# Fitting a small helical binder to a lysozyme inhibitor

A patch of beta strands, bordered by loops, forms the surface that this binder covers on its target, a C-type lysozyme inhibitor domain-containing protein. The 64-residue minibinder lays two helices across it. All structures and binding effects described here come from computation, and none has been measured.

The target sequence: MKKWLLAASLAAICGGAFGAPLHLDDVQTKNRQTRKYTCATGRILHVTYWNTANGQSFALVPVKGKQLLFVNTIAASGAKYQAGSYTWWTKGPRADLYDATAGENAPPVLSDCITLNR

The starting binder: NSSDELKELIEEIIDAILYFIMLLTRYMQAAGGPSSRQRKLYNQISDAAGEIIQELLELEEENN

Co-folded model of the target and the binder:
Amino acid sequence: MKKWLLAASLAAICGGAFGAPLHLDDVQTKNRQTRKYTCATGRILHVTYWNTANGQSFALVPVKGKQLLFVNTIAASGAKYQAGSYTWWTKGPRADLYDATAGENAPPVLSDCITLNR
Amino acid sequence: NSSDELKELIEEIIDAILYFIMLLTRYMQAAGGPSSRQRKLYNQISDAAGEIIQELLELEEENN
Repeated sequence: MKKWLLAASLAAICGGAFGAPLHLDDVQTKNRQTRKYTCATGRILHVTYWNTANGQSFALVPVKGKQLLFVNTIAASGAKYQAGSYTWWTKGPRADLYDATAGENAPPVLSDCITLNR
Repeated sequence: NSSDELKELIEEIIDAILYFIMLLTRYMQAAGGPSSRQRKLYNQISDAAGEIIQELLELEEENN
């Protein structure tokens, strides 16, 4: 199946067949915040966050030249966001990016990313 | 004006994409964990969603 047709089919199903209220107001973009991080290597990245009324959060994080959509997961401390093998882990103004395929003893892919914008 | 209408449409599309991903994520978790095929498809859809959202954000910025 062509990727475009799959995406179009899923969009049509969500938009049309589930027209009974998905309550799009629950995922309002006015909760969108973009944070600038400076990491230990001096790398700067912009991360965009969305929060929904039901508590689900997302992060759009640049990884290796692509913008990956991370989905928030439950964490005991801070907030964890997951995309494939990557974990974006925030604790207050600090965040680290981990890659599970790098091995259990590997350092974070990006470390000590600090944002001054709340 | 037509610029404001485009921005509103872009934000509605982004909201719909995020809501769809939220529902898909919950469905994948509710089945007692995804199969390897389900996980691969979820990752492909989520990757495509990220790319589309980034392009929509860029289009929104161009129309400021």

Each variant is built on the best design so far and compared with it. Substitutions are always in the binder, and target residues are marked as such.

## Where the first helix meets the loops

What happens with Asp15 to Tyr, Phe20 to Leu and Leu57 to Gln? The variant ranks far worse. Originally, Asp15 hydrogen-bonds to the backbone of target Thr29, Phe20 touches target Leu10, and Leu57 rests against target Arg32 and Trp50. The variant cannot be placed reliably, so its contacts are unknown. Replacing a short hydrogen-bond acceptor with a large ring could hurt, as could putting a polar group beside the tryptophan.

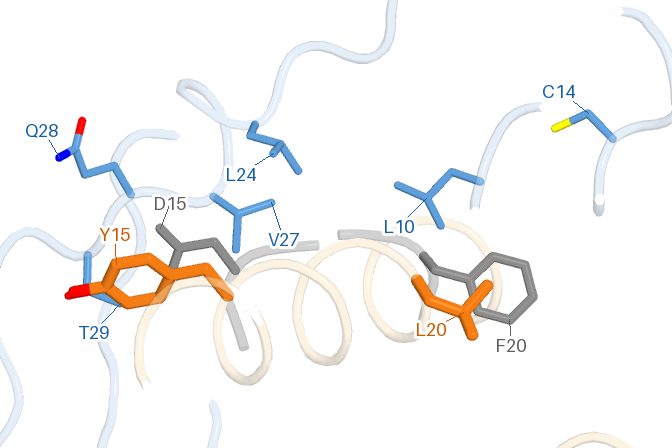
Asp15 to Tyr and Phe20 to Leu near target Leu10 and Thr29, with old side chains in gray, new ones in orange and target residues in blue. Only one of the repeated predictions is pictured each time, with dashes for its possible hydrogen bonds; the description keeps to bonds found in a majority of the models.

How about Tyr19 to Arg, Met22 to Phe, Gly50 to Val and Leu57 to Asp? This set comes out far behind in the prediction, with no dependable binding arrangement. Tyr19 had covered target Leu22 and Val27, and Leu57 target Trp50, so charges now replace side chains that met nonpolar surfaces. Added bulk at positions 22 and 50 may also contribute.

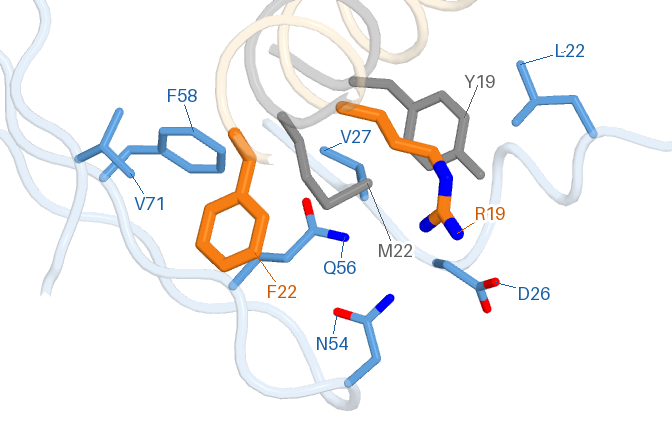
Met22 to Phe and Tyr19 to Arg, with target Leu22, Val27, Gln56 and Phe58.

What does Gln29 to Arg do alone? It ranks better and is carried forward. The glutamine has no lasting partner, whereas the arginine hydrogen-bonds to the backbone of target Asn72. Its length and donor-rich tip probably bring a backbone carbonyl within reach. On the second helix, Gln54 also picks up contact with target Leu60.

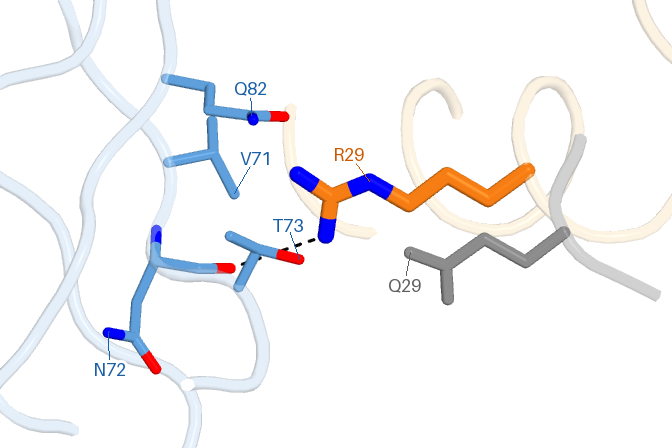
Gln29 to Arg beside target Val71, Asn72 and Thr73.

## Across the strands

Does Ile21 to Ser make a difference? The variant is predicted to bind much more weakly. Isoleucine lies against target Leu69, while serine only grazes that residue and target Val71. The recently gained Arg29 hydrogen bond and Gln54 contact disappear too. A small hydroxyl side chain seems a poor cover for this hydrophobic spot.

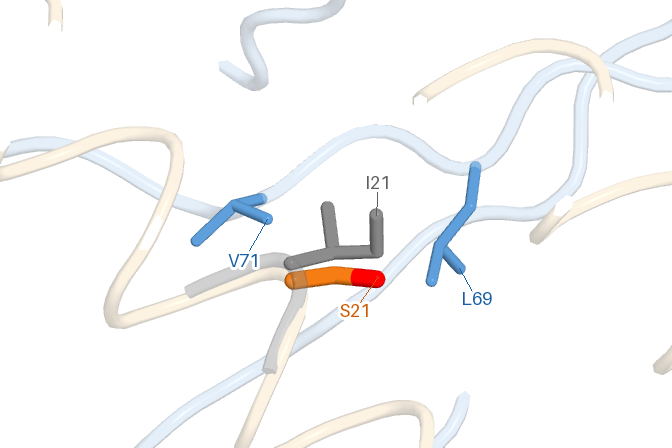
Ile21 to Ser near target Leu69 and Val71, with the old binder overlaid on the new pose.

Where do Tyr19 to Thr, Ala31 to Val, Asn43 to Ser and Gln54 to His leave the design? It ranks about the same, and the substitutions are not kept. Thr19 retains target Val27 but loses target Leu22, and His54 retains target Gln67 but loses target Leu60. Positions 31 and 43 hardly engage the target either way. The lost contacts may be dispensable, although opposing effects could be cancelling.

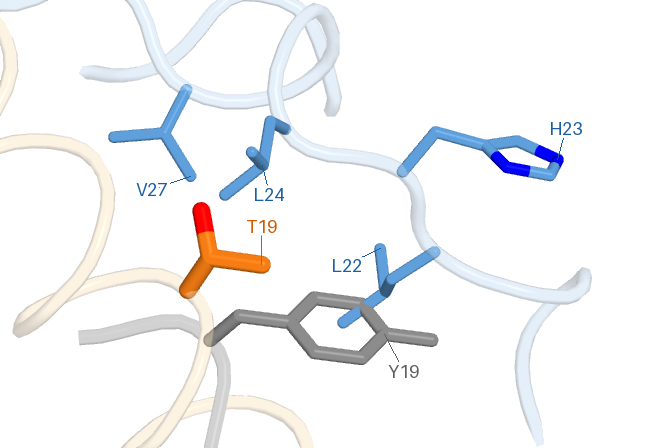
Tyr19 to Thr alongside target Leu22, His23, Leu24 and Val27.

What follows from Leu18 to Glu, Phe20 to Met, Met22 to Leu and Leu57 to Ile? The combination is computed to be strongly unfavorable. Leu18 had nestled among target Val27, Trp50, Phe58 and Leu69. Glutamate hydrogen-bonds to target Thr29 and Trp50 but keeps only part of that packing. The binder shifts, and Ile14 and the new Ile57 lack contact with target Trp50. Burying a carboxylate plausibly costs more than its hydrogen bonds repay, though the other substitutions may share the blame.

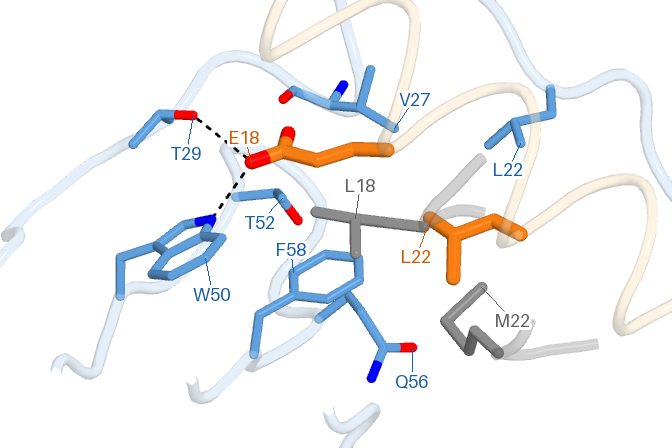
Leu18 to Glu and Met22 to Leu among target Val27, Thr29, Trp50 and Phe58.

How do Glu12 to His, Ala16 to Val and Ile21 to Val fare? They come out ahead in the prediction, and all three join the best design so far. Val21 preserves the contact with target Leu69 that serine largely gave up, suggesting that a smaller residue works if it stays nonpolar. Position 12 remains off the interface, and position 16 still just brushes target Leu24. Arg29 adds a hydrogen bond to the backbone of target Val71, but the substituted residues' own contacts do not explain the gain.

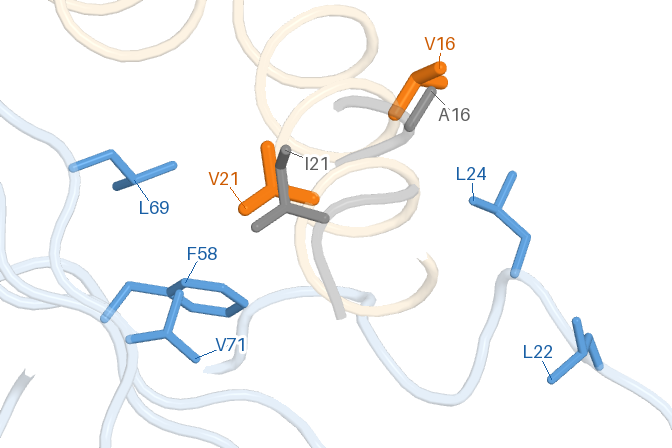
Ile21 to Val and Ala16 to Val, with target Leu24, Phe58 and Leu69.

## The polar rim

What is the effect of Glu11 to Asp, Leu23 to Met, Asp47 to Glu and Glu51 to Leu? The variant ranks worse. Asp11 maintains the salt bridge to target Arg32, and Glu47 gains one to target Lys66. However, Met23 loses touch with target Leu22, and Leu51 cannot make glutamate's hydrogen bond to the backbone of target Gln67. The new charge pair apparently fails to offset the losses.

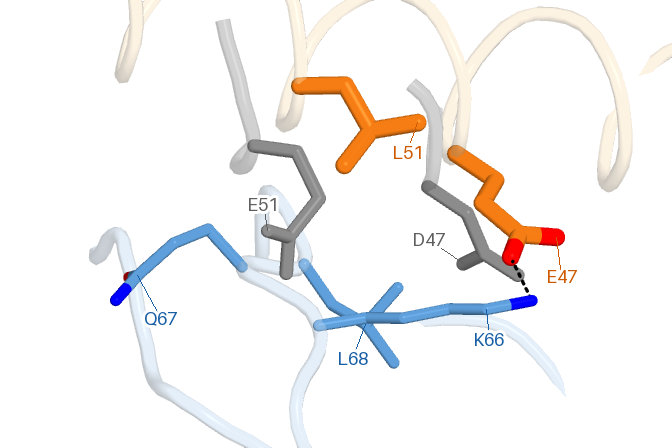
Asp47 to Glu and Glu51 to Leu opposite target Lys66, Gln67 and Leu68.

And Asp15 to Ser, Met22 to Val and Arg29 to Gln? Predicted binding is much weaker. Ser15 still hydrogen-bonds to the target's loop backbone, and Val22 trades target Val27 for target Phe58. Gln29 gives up the bonds to the backbone of target Val71 and Asn72. Because arginine helped on its own, reversing it probably accounts for part of the drop.

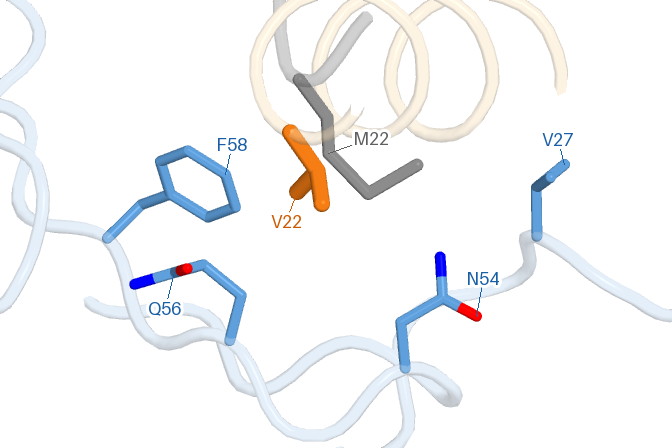
Met22 to Val near target Val27, Gln56 and Phe58.

## The face shared by both helices

What comes of Ile53 to His? It ranks far worse, and the model finds no convincing placement for the binder. Isoleucine reaches from the second helix to target Trp50 and Leu69. Histidine's flat, polar ring likely matches that greasy space in neither shape nor chemistry.

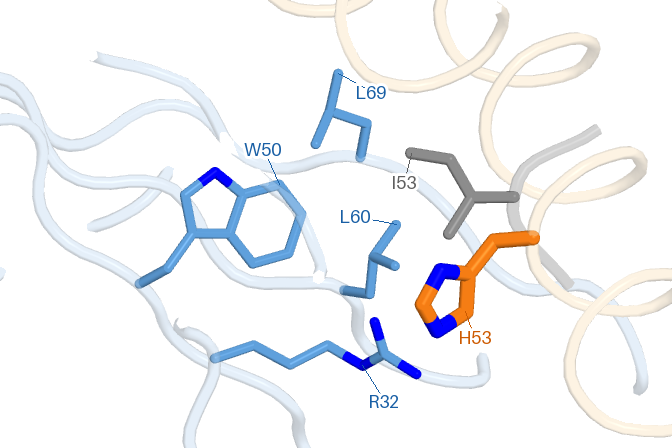
Ile53 to His with target Trp50, Leu60 and Leu69.

How does the design respond to Leu18 to Gly, Tyr27 to Phe and Arg29 to Phe? It falls far behind in the prediction, and its position on the target becomes uncertain. Glycine removes the side chain that met target Trp50, Phe58 and Leu69, and it tends to loosen helices. Phe29 cannot supply arginine's hydrogen bonds. Either loss could matter, and neither can be separated from the change at position 27.

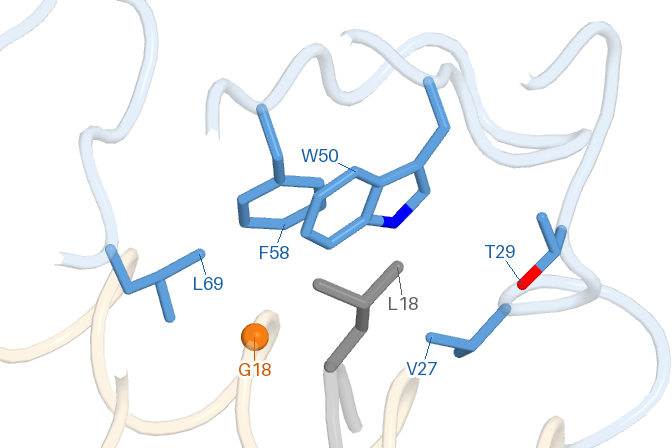
Leu18 to Gly amid target Val27, Trp50, Phe58 and Leu69.

What about Lys7 to Asn, Ser46 to Val, Glu51 to Ala and Gln54 to Ala? This variant is predicted to bind more tightly and becomes the best design so far. Val46 settles against target Leu69, which serine scarcely reached. Ala54 still meets target Gln67, Ala51 forfeits the hydrogen bond to that residue's backbone, and position 7 has no steady partner. On the first helix, Leu18 gains target Val27 and Val21 gains target Phe58. Better nonpolar coverage and alanine's preference for helices may both help, but the credit belongs to the set.

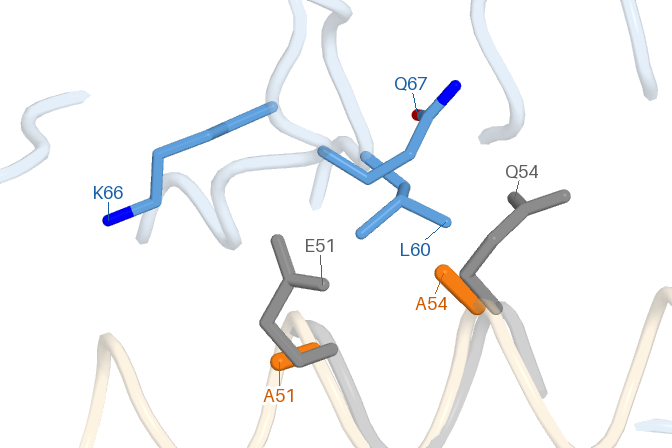
Gln54 to Ala and Glu51 to Ala beside target Leu60, Lys66 and Gln67.

Where do Glu11 to Lys, Leu18 to Met and Ala51 to Ser land? They rank far worse. Lys11 loses the salt bridge with target Arg32 and brings a like charge to its neighborhood. Met18 keeps most of leucine's partners but drops target Val27, and Ile14 parts from target Trp50. Ser51 remains marginal. The charge reversal is a reasonable suspect, though it is not tested alone.

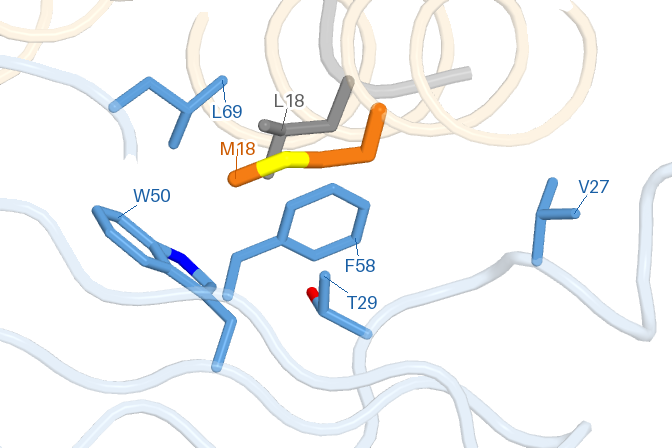
Leu18 to Met surrounded by target Val27, Trp50, Phe58 and Leu69.

What do Leu18 to Phe, Leu23 to Arg and Glu60 to Gln bring? Together they are computed to be unfavorable. Phe18 keeps leucine's partners and adds target Thr29, yet Ile14, Val21 and Thr25 each lose a strand contact, as if the ring props the helix away. Arg23 leaves target Leu22, and Gln60 reduces a salt bridge with target Arg32 to a hydrogen bond.

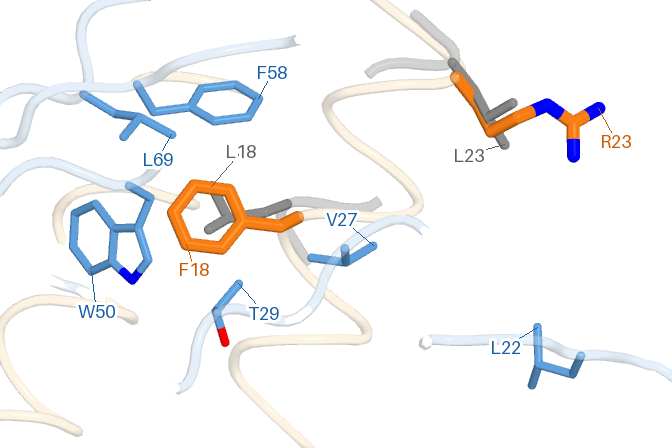
Leu18 to Phe and Leu23 to Arg, with target Leu22, Thr29, Trp50 and Phe58.

## Around target Leu69 and Phe58

How does Gly50 to Ile turn out? It comes out far behind in the prediction, with no trustworthy model of the complex. Glycine makes only glancing contact with target Leu60, Gln67 and Leu69. That may look like a gap to fill, but the helix probably passes too close for a branched side chain. The earlier variant containing Val50 fits this reading.

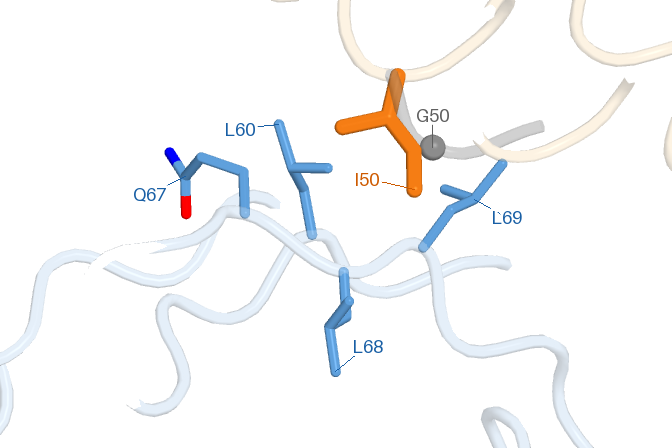
Gly50 to Ile facing target Leu60, Gln67 and Leu69.

What results from Val21 to Tyr, Ala54 to Met and Leu57 to Tyr? The variant ranks far worse, and its contacts cannot be read with confidence. Val21 had fitted against target Phe58 and Leu69, Ala54 against target Gln67, and Leu57 against target Arg32 and Trp50. Every replacement is larger, so crowding is a plausible cause.

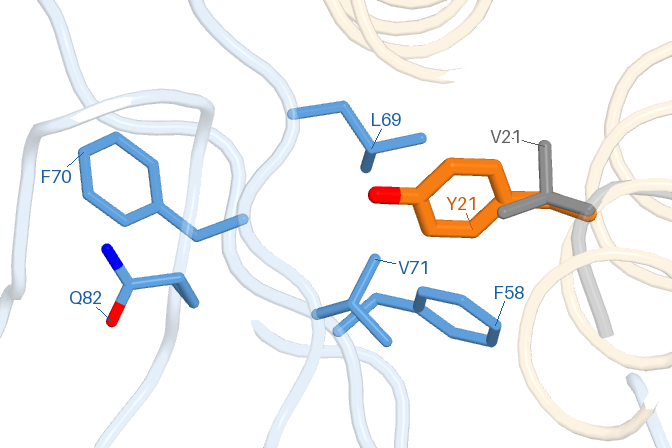
Val21 to Tyr near target Phe58, Leu69 and Val71, with the variant overlaid on the earlier design's pose.

Does Ala49 to Pro matter? It is computed to be strongly unfavorable. Both residues merely skim target Leu69, but proline lacks the amide hydrogen that a helix needs and may distort the second helix. Contacts change widely: Asp47 and Ala51 gain partners around target Gln67, while Asp15 loses its hydrogen bond to the backbone of target Thr29 and Leu18 loses target Val27.

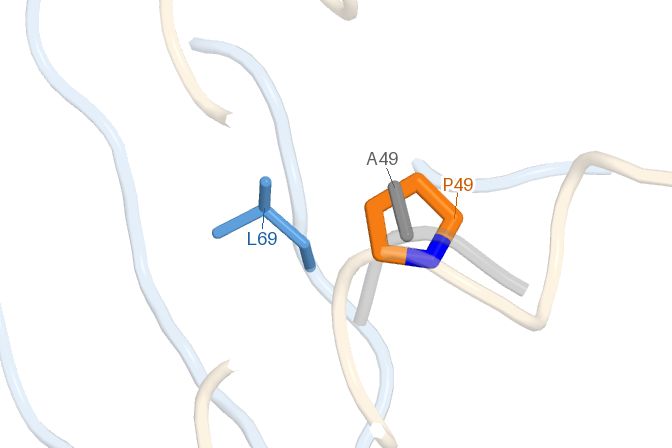
Ala49 to Pro next to target Leu69.

What does Met22 to Leu do by itself? The variant is predicted to bind more weakly. Methionine touches target Val27, Thr52 and Gln56. Leucine keeps the last of these and exchanges the others for target Leu22 and Phe58. The unbranched, flexible methionine may follow this junction of loop and strand more closely.

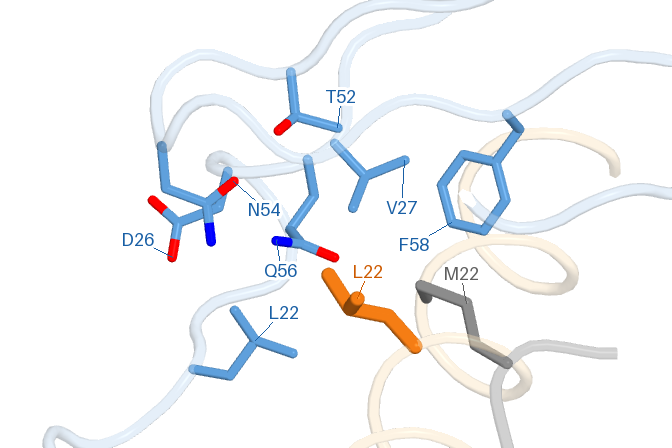
Met22 to Leu among target Leu22, Val27, Thr52, Gln56 and Phe58.

## The interface as a whole

The overall best design combines Lys7 to Asn, Glu12 to His, Ala16 to Val, Ile21 to Val, Gln29 to Arg, Ser46 to Val, Glu51 to Ala and Gln54 to Ala. It ranks far better than the start, and its interface is predicted with confidence.

Its sequence: NSSDELNELIEHIIDVILYFVMLLTRYMRAAGGPSSRQRKLYNQIVDAAGAIIAELLELEEENN

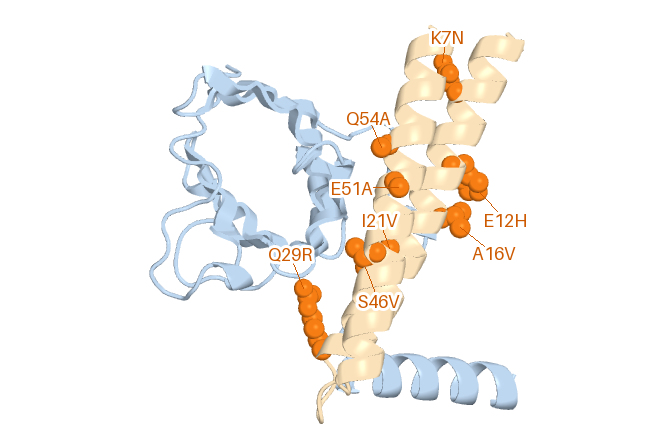
The final complex, with the target in pale blue, the binder in pale orange and side chains that differ from the start as orange spheres.

The predictions favor a center of moderately sized nonpolar side chains over target Trp50, Phe58 and Leu69. Ile14, Leu18 and Val21 supply it from the first helix, and Val46, Ile53 and Leu57 from the second. Single substitutions support a nonpolar residue at 21, methionine at 22, glycine at 50 and isoleucine at 53. The case for Leu18 and Leu57 is consistent but rests on combined changes.

At the rim, the predictions favor Arg29 reaching the backbone of target Asn72. They also appear to prefer Asp15 bonding to target Thr29, and acidic Glu11 and Glu60 pairing with target Arg32. They disfavor polar or charged residues in the center, extra bulk where the helices lie close to the strands, and proline within the second helix.